Student: How does a binder grip a site that mixes greasy side chains with polar groups and a strand's backbone, all needing suitable partners? The target is peroxisomal trans-2-enoyl-CoA reductase from Sphingobium, and the design is a 72-residue minibinder.

Target: MTTLPTLLNGRHAMVAGVGDAADHVATALAALGARITRITPPSVDADIIAAAFADAQSQQGQPVDLLVHGGAPLGVGNAETVSLDVWRKGFSADIDGRFLYASAFARSRIAAHDRGAILFLLPSPRITGGRTAQLSAHGALDNLVKSLAVEWGRDGIRTNAIASHVVDGFAQATEAARASLGHLAGYILSDHGAYISGMVMGIDELPS

Starting binder: MKIEVEVYDDGSASANVYDDDGNLLAFIFYDKDGNSSAQIYYSPDLLKTFEDFLEAGDAFTEALEKVREAAR

Folding the sequences together gives this model.
């Protein structure tokens, strides 16, 4: 060990979304020196979301300059039997919700003339077996990440995603794979990742 | 760390990032239309210290810059 973990000293991360992967990322970013505001469950109300950024700044004494969104539950069921209401609720919670957090974050950073970084935690795109809503949301969120990275690039706001089985299968992941998720998230969000934007990255274990 | 960049006839480009033992740590691709993809193989068996992680990440960032420049 040659240094203290200082990768994210002076940073403030909001970690919104449900699930153990988001909890783990929040813990990992804190261990790297970031102040953490944890939001679970995430909201889909624009006014509540805007207030959450203001409240986080007030409570921690500095603006949120890093955003992580771990998502919200998508409806389950076979495509031929899922109701429209279940389908719509899932997309509202996961797609619209993530967009609303990202939009409020970017608005805050642009108004302050400051940089920022956004990271979405996504399930693996290789999910199989009746997961049409999840795969559809993944496609939408993959494109959203890339589009926002282009749109906000001149504002110094980077947008990336990690899409991995460690996110959707966290309980079954090894301790080492879980650690890799936290370290990669920290790296992407840090100044070391300054040239990384618009990337949807996977984490795989090497075959034994 | 070793970075291998290839530029193809259609203007697309790729990069592979390897550790010193030849294990693939990352693959980055930019197609001719500017779409990109990356696969990161940050393996717990290979990246055991914080310093290893930072070195692999910095090599990935360097590879990304080279691919972006090659794809212009």
């Amino acid at each position: 060990m040659t240094t203290l973990p200082t990768l994210l000293n002076g940073r403030h991360a909001m970690v919104a979304g449900v699930g153990d992967a988001a909890d783990h990322v929040a813990t990992a970013l804190a261990a790297l020196g970031a102040r953490i505001t944890r939001i679970t469950p995430p909201s889909v109300d624009a006014d509540i979301i805007a207030a959450a950024f203001a409240d986080a700044q007030s409570q921690q004494g500095q603006p949120v300059d890093l955003l992580v969104h771990g998502g919200a539950p998508l409806g389950v069921g076979n495509a031929e039997t899922v109701s429209l209401d279940v389908w719509r609720k899932g997309f509202s919670a996961d797609i619209d919700g993530r967009f609303l957090y990202a939009s409020a974050f970017a608005r805050s950073r642009i108004a302050a003339h400051d940089r920022g970084a956004i990271l979405f935690l996504l399930p693996s795109p290789r999910i199989t077996g009746g997961r049409t809503a999840q795969l559809s949301a993944h496609g939408a969120l993959d494109n959203l990440v890339k589009s926002l990275a282009v749109e906000w690039g001149r504002d110094g706001i980077r947008t990336n995603a990690i899409a991995s089985h460690v996110v959707d299968g966290f309980a079954q992941a090894t301790e080492a794979a879980r650690a890799s998720l936290g370290h990669l998230a920290g790296y992407i969000l840090s100044d070391h990742g300054a040239y990384i934007s618009g990337m949807v990255m996977g984490i795989d274990e090497l075959p034994s | 760390m070793k970075i291998e960049v290839e530029v193809y006839d259609d203007g697309s480009a790729s990069a592979n990032v390897y550790d010193d033992d030849g294990n693939l740590l990352a693959f980055i691709f930019y197609d001719k239309d500017g779409n990109s993809s990356a696969q990161i193989y940050y393996s717990p068996d290979l990246l055991k210290t914080f310093e290893d992680f930072l070195e692999a990440g910095d090599a990935f960032t360097e590879a990304l810059e080279k691919v972006r420049e090659a794809a212009r």

Tutor: The binder's fourth strand pairs with the target strand at Gly202 and Asp204, while its helix covers the neighbouring surface. All structures and outcomes here are computed predictions, not measurements. Each candidate is built on, and compared with, the best design so far, the incumbent.

Student: I'm tempted to drop the binder with p.Gln39Phe and p.Asp58Glu. Would I miss a better one?

Tutor: No, predicted binding declines. Binder Gln39 hydrogen-bonds to target Asp204, and binder Asp58 to target Tyr187 and His192. The candidate cannot be placed reliably. Phenylalanine cannot make glutamine's bond, but either edit could be responsible.

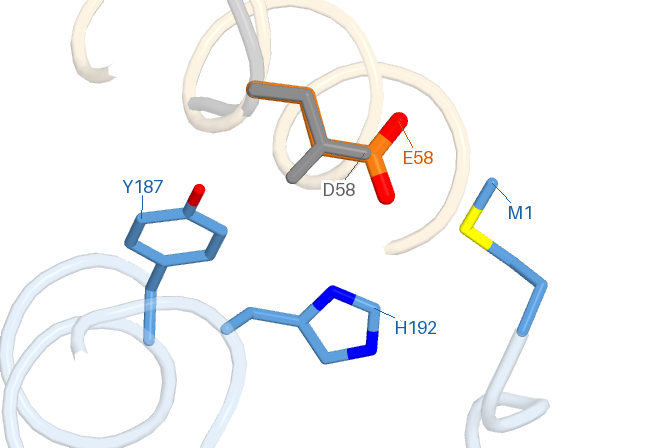
The p.Asp58Glu edit, old side chain gray and new orange, with target Met1, Tyr187 and His192 in blue. These views use one predicted model apiece and draw its polar contacts as dashes; the text follows the consensus of the predictions, so the two can differ.

Student: Does the candidate with p.Leu64Tyr and p.Glu65Tyr lose affinity?

Tutor: Yes, predicted affinity is lost. On the binder's helix, Leu64 rests against target Ile196 and Met199, and Glu65 against target Tyr195. Two bulky rings may crowd this patch, though their placement is uncertain.

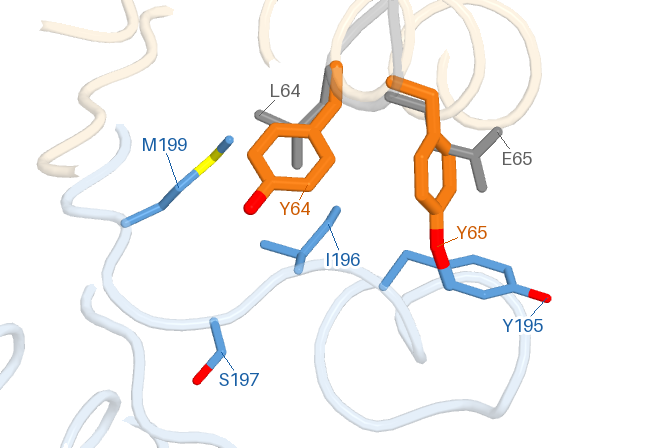
The p.Leu64Tyr and p.Glu65Tyr edits, with target Tyr195, Ile196, Ser197 and Met199.

Student: How do p.Tyr41Val and p.Arg68Ala alter recognition?

Tutor: Modelled recognition worsens, with no dependable bound arrangement. Binder Tyr41 lies against target Asp204 and Leu206, while binder Arg68 hydrogen-bonds to the backbone of target Tyr195 and Ser197. The shorter replacements probably lack the reach.

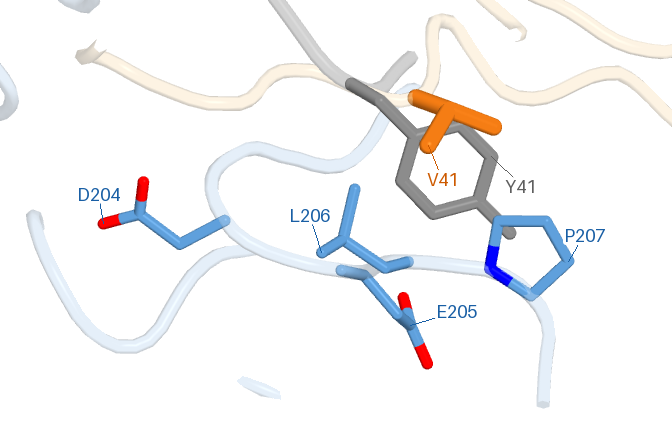
The p.Tyr41Val edit, with target Asp204, Glu205, Leu206 and Pro207.

Student: Before I put p.Asp58Ala on the order sheet, does it hurt binding?

Tutor: Yes, binding is predicted to suffer, and docking becomes uncertain. Alanine removes the carboxylate that bonds to target Tyr187 and His192, suggesting that this polar link matters.

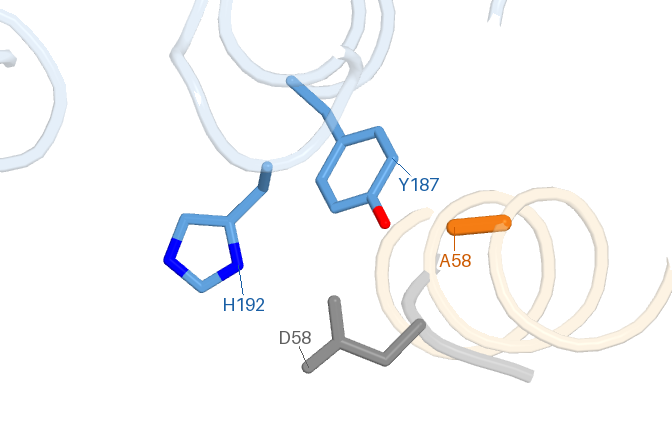
The p.Asp58Ala variant laid onto the incumbent's pose, with target Tyr187 and His192.

Student: True or false: p.Tyr41His with p.Asp58Ile would boost affinity.

Tutor: False; expected affinity goes down, and no clear pose emerges. Isoleucine's side chain cannot hydrogen-bond to target Tyr187 or His192, and histidine offers target Leu206 a smaller, more polar ring. Either could contribute.

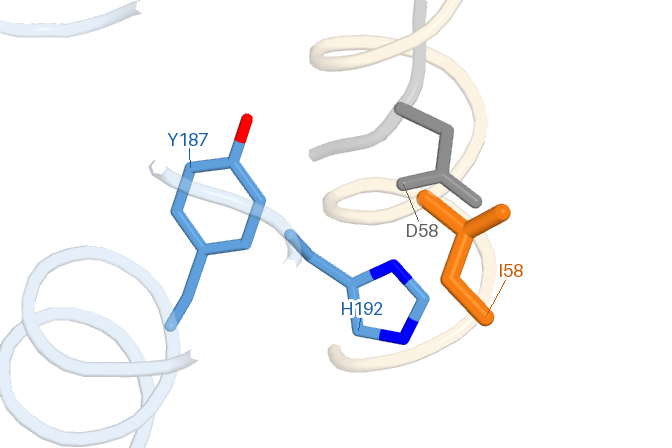
The p.Asp58Ile edit, with target Tyr187 and His192.

Student: What happens to affinity with p.Asp58Glu and p.Glu65Arg?

Tutor: Predicted affinity rises, making this the incumbent. Binder Glu58 keeps the bonds to target Tyr187 and His192 and, being longer, also packs against that tyrosine. Binder Arg65 still touches target Tyr195, and binder Tyr42 gains contact with target Ile203, Asp204 and Glu205. Neither edit earns sole credit, but Glu58 is tolerated here, which casts suspicion on the earlier p.Gln39Phe.

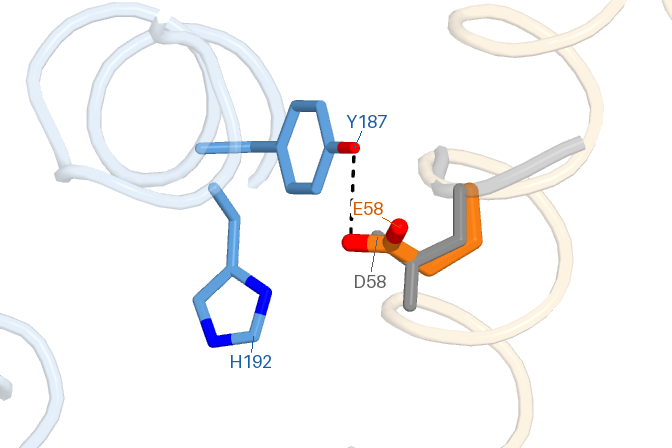
The p.Asp58Glu edit, with target Tyr187 and His192.

Student: Would dropping p.Arg68Ser mean missing a better binder?

Tutor: No, computed binding declines and the pose becomes unreliable. Binder Arg68 leans on target Tyr195 and bonds to the target backbone there and at Ser197. Serine is polar too, but presumably too short.

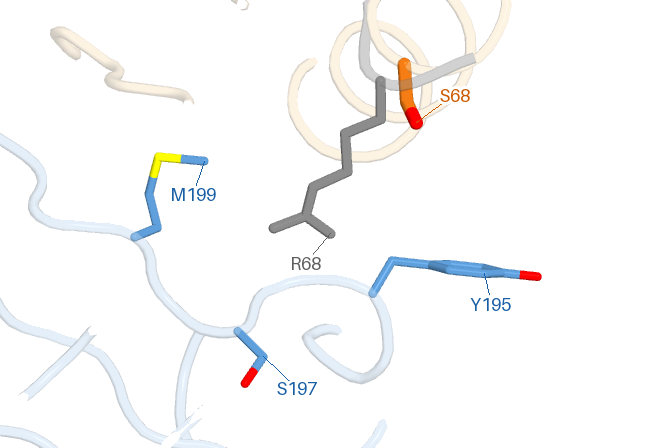
The p.Arg68Ser edit, with target Tyr195, Ser197 and Met199.

Student: Does the p.Ala56Phe candidate lose affinity?

Tutor: No, it gains predicted affinity and is carried forward. Neither side chain touches the target consistently, and binder Glu58 loses its packing against target Tyr187, so the contacts don't explain the gain.

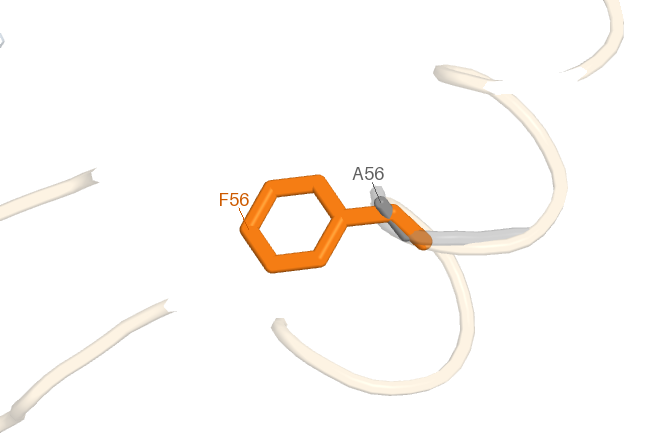
The p.Ala56Phe edit, with no target residue near enough to draw.

Student: How do p.Ala38Glu and p.Leu54Glu alter recognition?

Tutor: Modelled recognition worsens greatly, leaving no trustworthy pose. In the incumbent, Ala38 pairs backbone to backbone with target Gly202, and Leu54 sits against target Tyr187 and His192. Burying new charges at either spot could be costly.

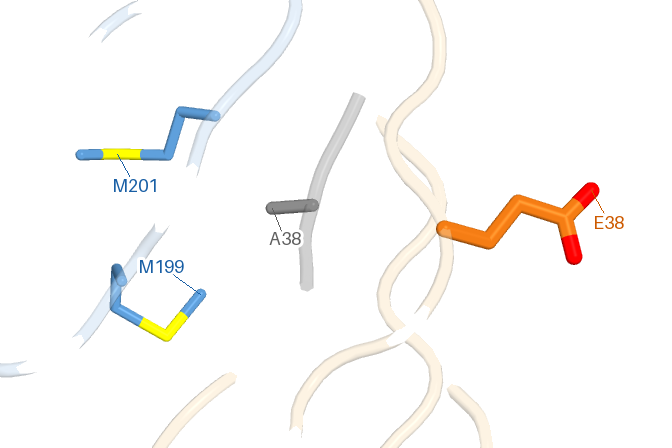
The p.Ala38Glu variant laid onto the incumbent's pose, with target Met199 and Met201.

Student: What happens to affinity with p.Tyr42Phe and p.Phe60Leu?

Tutor: Predicted affinity falls sharply. Without its hydroxyl, binder residue 42 loses the hydrogen bond to target His165. Its broad packing shrinks to target Ser180 and Ile203, and its backbone bond to target Leu206 goes too. Binder Leu60 loses phenylalanine's hold on target Ile196 and Met201. Both edits look conservative, yet both shed contacts, so the blame cannot be divided.

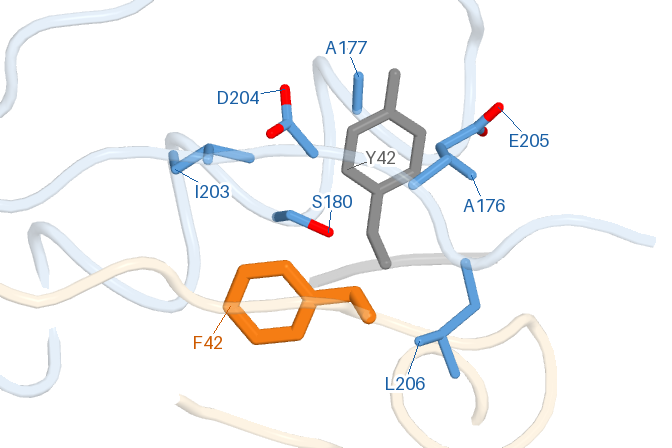
The p.Tyr42Phe edit, with target Ala176, Ala177, Ser180 and Ile203 through Leu206.

Student: Before I order p.Phe53Tyr with p.Leu54Phe, do they hurt binding?

Tutor: No, they are predicted to help, and both join the incumbent. Binder Tyr53 stays against target His183 and Leu184, trading target Tyr187 for Ser180. Binder Phe54 keeps target Tyr187 and His192 and reaches target Leu4. Binder Ile40, Phe56 and Glu58 also gain packing against target Met201, Leu184 and Tyr187, respectively. Together, the larger side chains may fill this surface better.

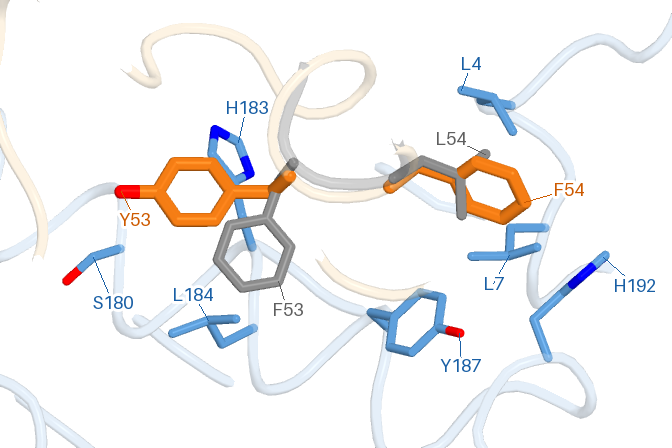
The p.Phe53Tyr and p.Leu54Phe edits, with target Leu4, Leu7, Ser180, His183, Leu184, Tyr187 and His192.

Student: True or false: p.Ile40Trp with p.Arg68Met would boost affinity.

Tutor: False; computed affinity drops steeply. Binder Trp40 keeps the strand pairing and the contacts with target Leu184 and Met201, adding target Ile203. Binder Met68, lacking arginine's hydrogen-bond donors, lets go of target Tyr195 and Ser197. That loss may matter, but so may tryptophan's bulk.

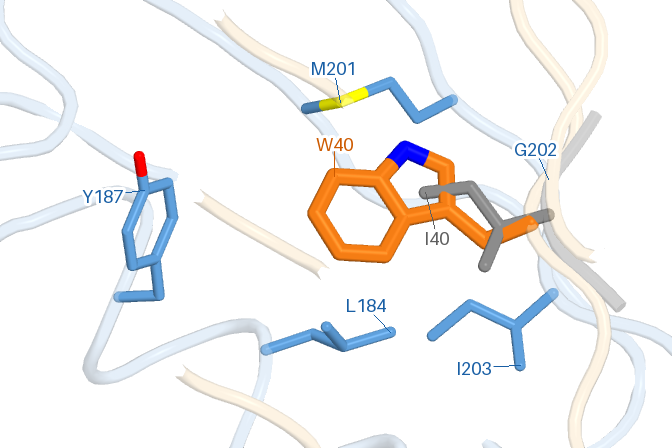
The p.Ile40Trp edit, with target Leu184, Tyr187, Met201, Gly202 and Ile203.

Student: I'm tempted to drop p.Ile40Phe on its own. Would I miss a better binder?

Tutor: No, predicted binding declines steeply. Like tryptophan, binder Phe40 keeps isoleucine's contacts and adds target Ile203, so lost contacts don't explain it. Perhaps a ring strains a space that suits a compact, strand-favoring isoleucine. Touching more of the target need not mean fitting better.

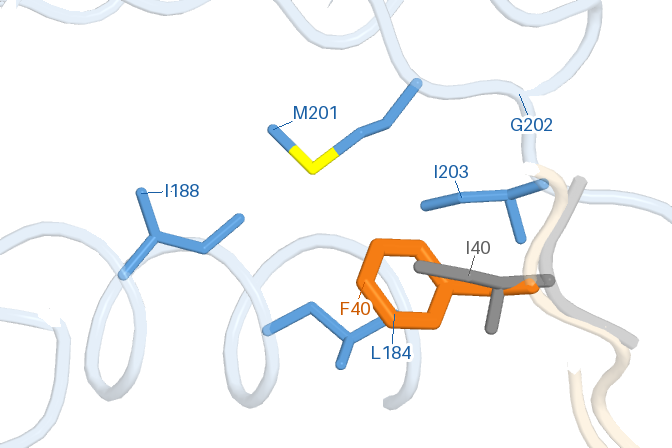
The p.Ile40Phe edit, with target Leu184, Ile188, Met201, Gly202 and Ile203.

Student: Does the candidate with p.Phe50Leu and p.Arg65Trp lose affinity?

Tutor: Yes, the predicted loss is large. Binder Leu50 retains target Leu4, Leu32 and His183 but misses Leu7, and binder Trp65 loses steady contact with target Tyr195. Binder Phe54 and Glu58 also stop packing against target Tyr187, as does binder Phe56 against target Leu184. The whole helix may sit less snugly.

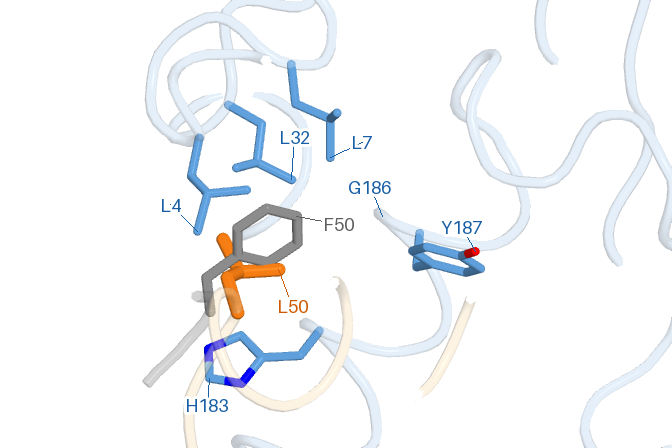
The p.Phe50Leu edit, with target Leu4, Leu7, Leu32, His183, Gly186 and Tyr187.

Student: How do p.Asn16Thr and p.Pro44Asp alter recognition?

Tutor: Modelled recognition improves, and both are kept. Binder position 16 has no stable target contact before or after, and in the binder's loop Asp44 only grazes target Ala176, where proline rested. Elsewhere, binder Leu24 meets target Leu206, binder Ala38 meets target Met201, and binder Tyr42 regains its bond to target His165. The benefit may therefore be indirect.

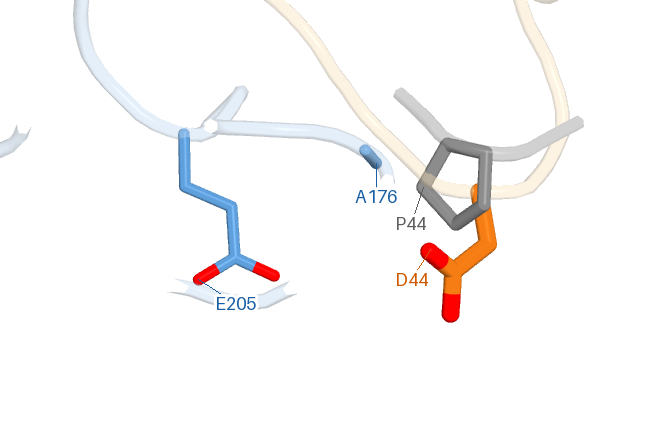
The p.Pro44Asp edit, with target Ala176 and Glu205.

Student: Which design is best overall?

Tutor: This incumbent, carrying p.Asn16Thr, p.Pro44Asp, p.Phe53Tyr, p.Leu54Phe, p.Ala56Phe, p.Asp58Glu and p.Glu65Arg. It is predicted to bind far better than the start, with a confidently modelled interface.

Its sequence: MKIEVEVYDDGSASATVYDDDGNLLAFIFYDKDGNSSAQIYYSDDLLKTFEDYFEFGEAFTEALRKVREAAR

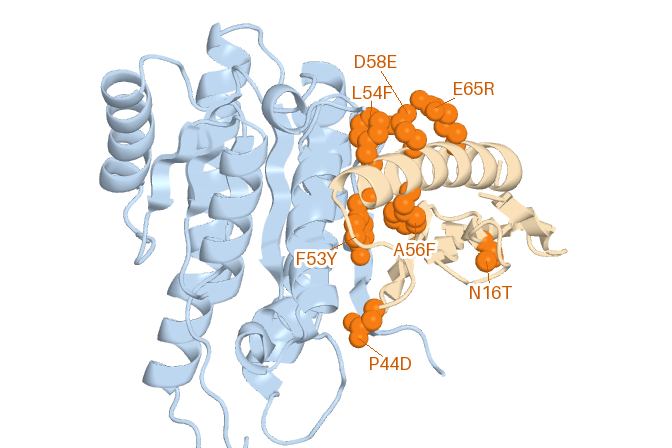
The final complex, target pale blue and binder pale orange, with side chains that differ from the start as orange spheres.

Student: So what does this target want from a binder?

Tutor: The predictions favor a binder strand paired with target Gly202, Asp204 and Leu206. It carries polar Gln39, compact hydrophobic Ile40, aromatic Tyr41, and Tyr42 with its hydroxyl toward target His165.

On the binder's helix, they favor aromatics at 50, 53, 54, 56 and 60, leucine at 64, a carboxylate at 58 facing target Tyr187, and arginines at 65 and 68 beside target Tyr195, the latter reaching its backbone. Only binder positions 40, 56, 58 and 68 have single-edit evidence; the rest depends on paired edits and contacts.

They argue against rings at binder position 40, removing the carboxylate at 58 or replacing Arg68 and, less certainly, against acidic residues at 38 and 54 or trimming the interface aromatics.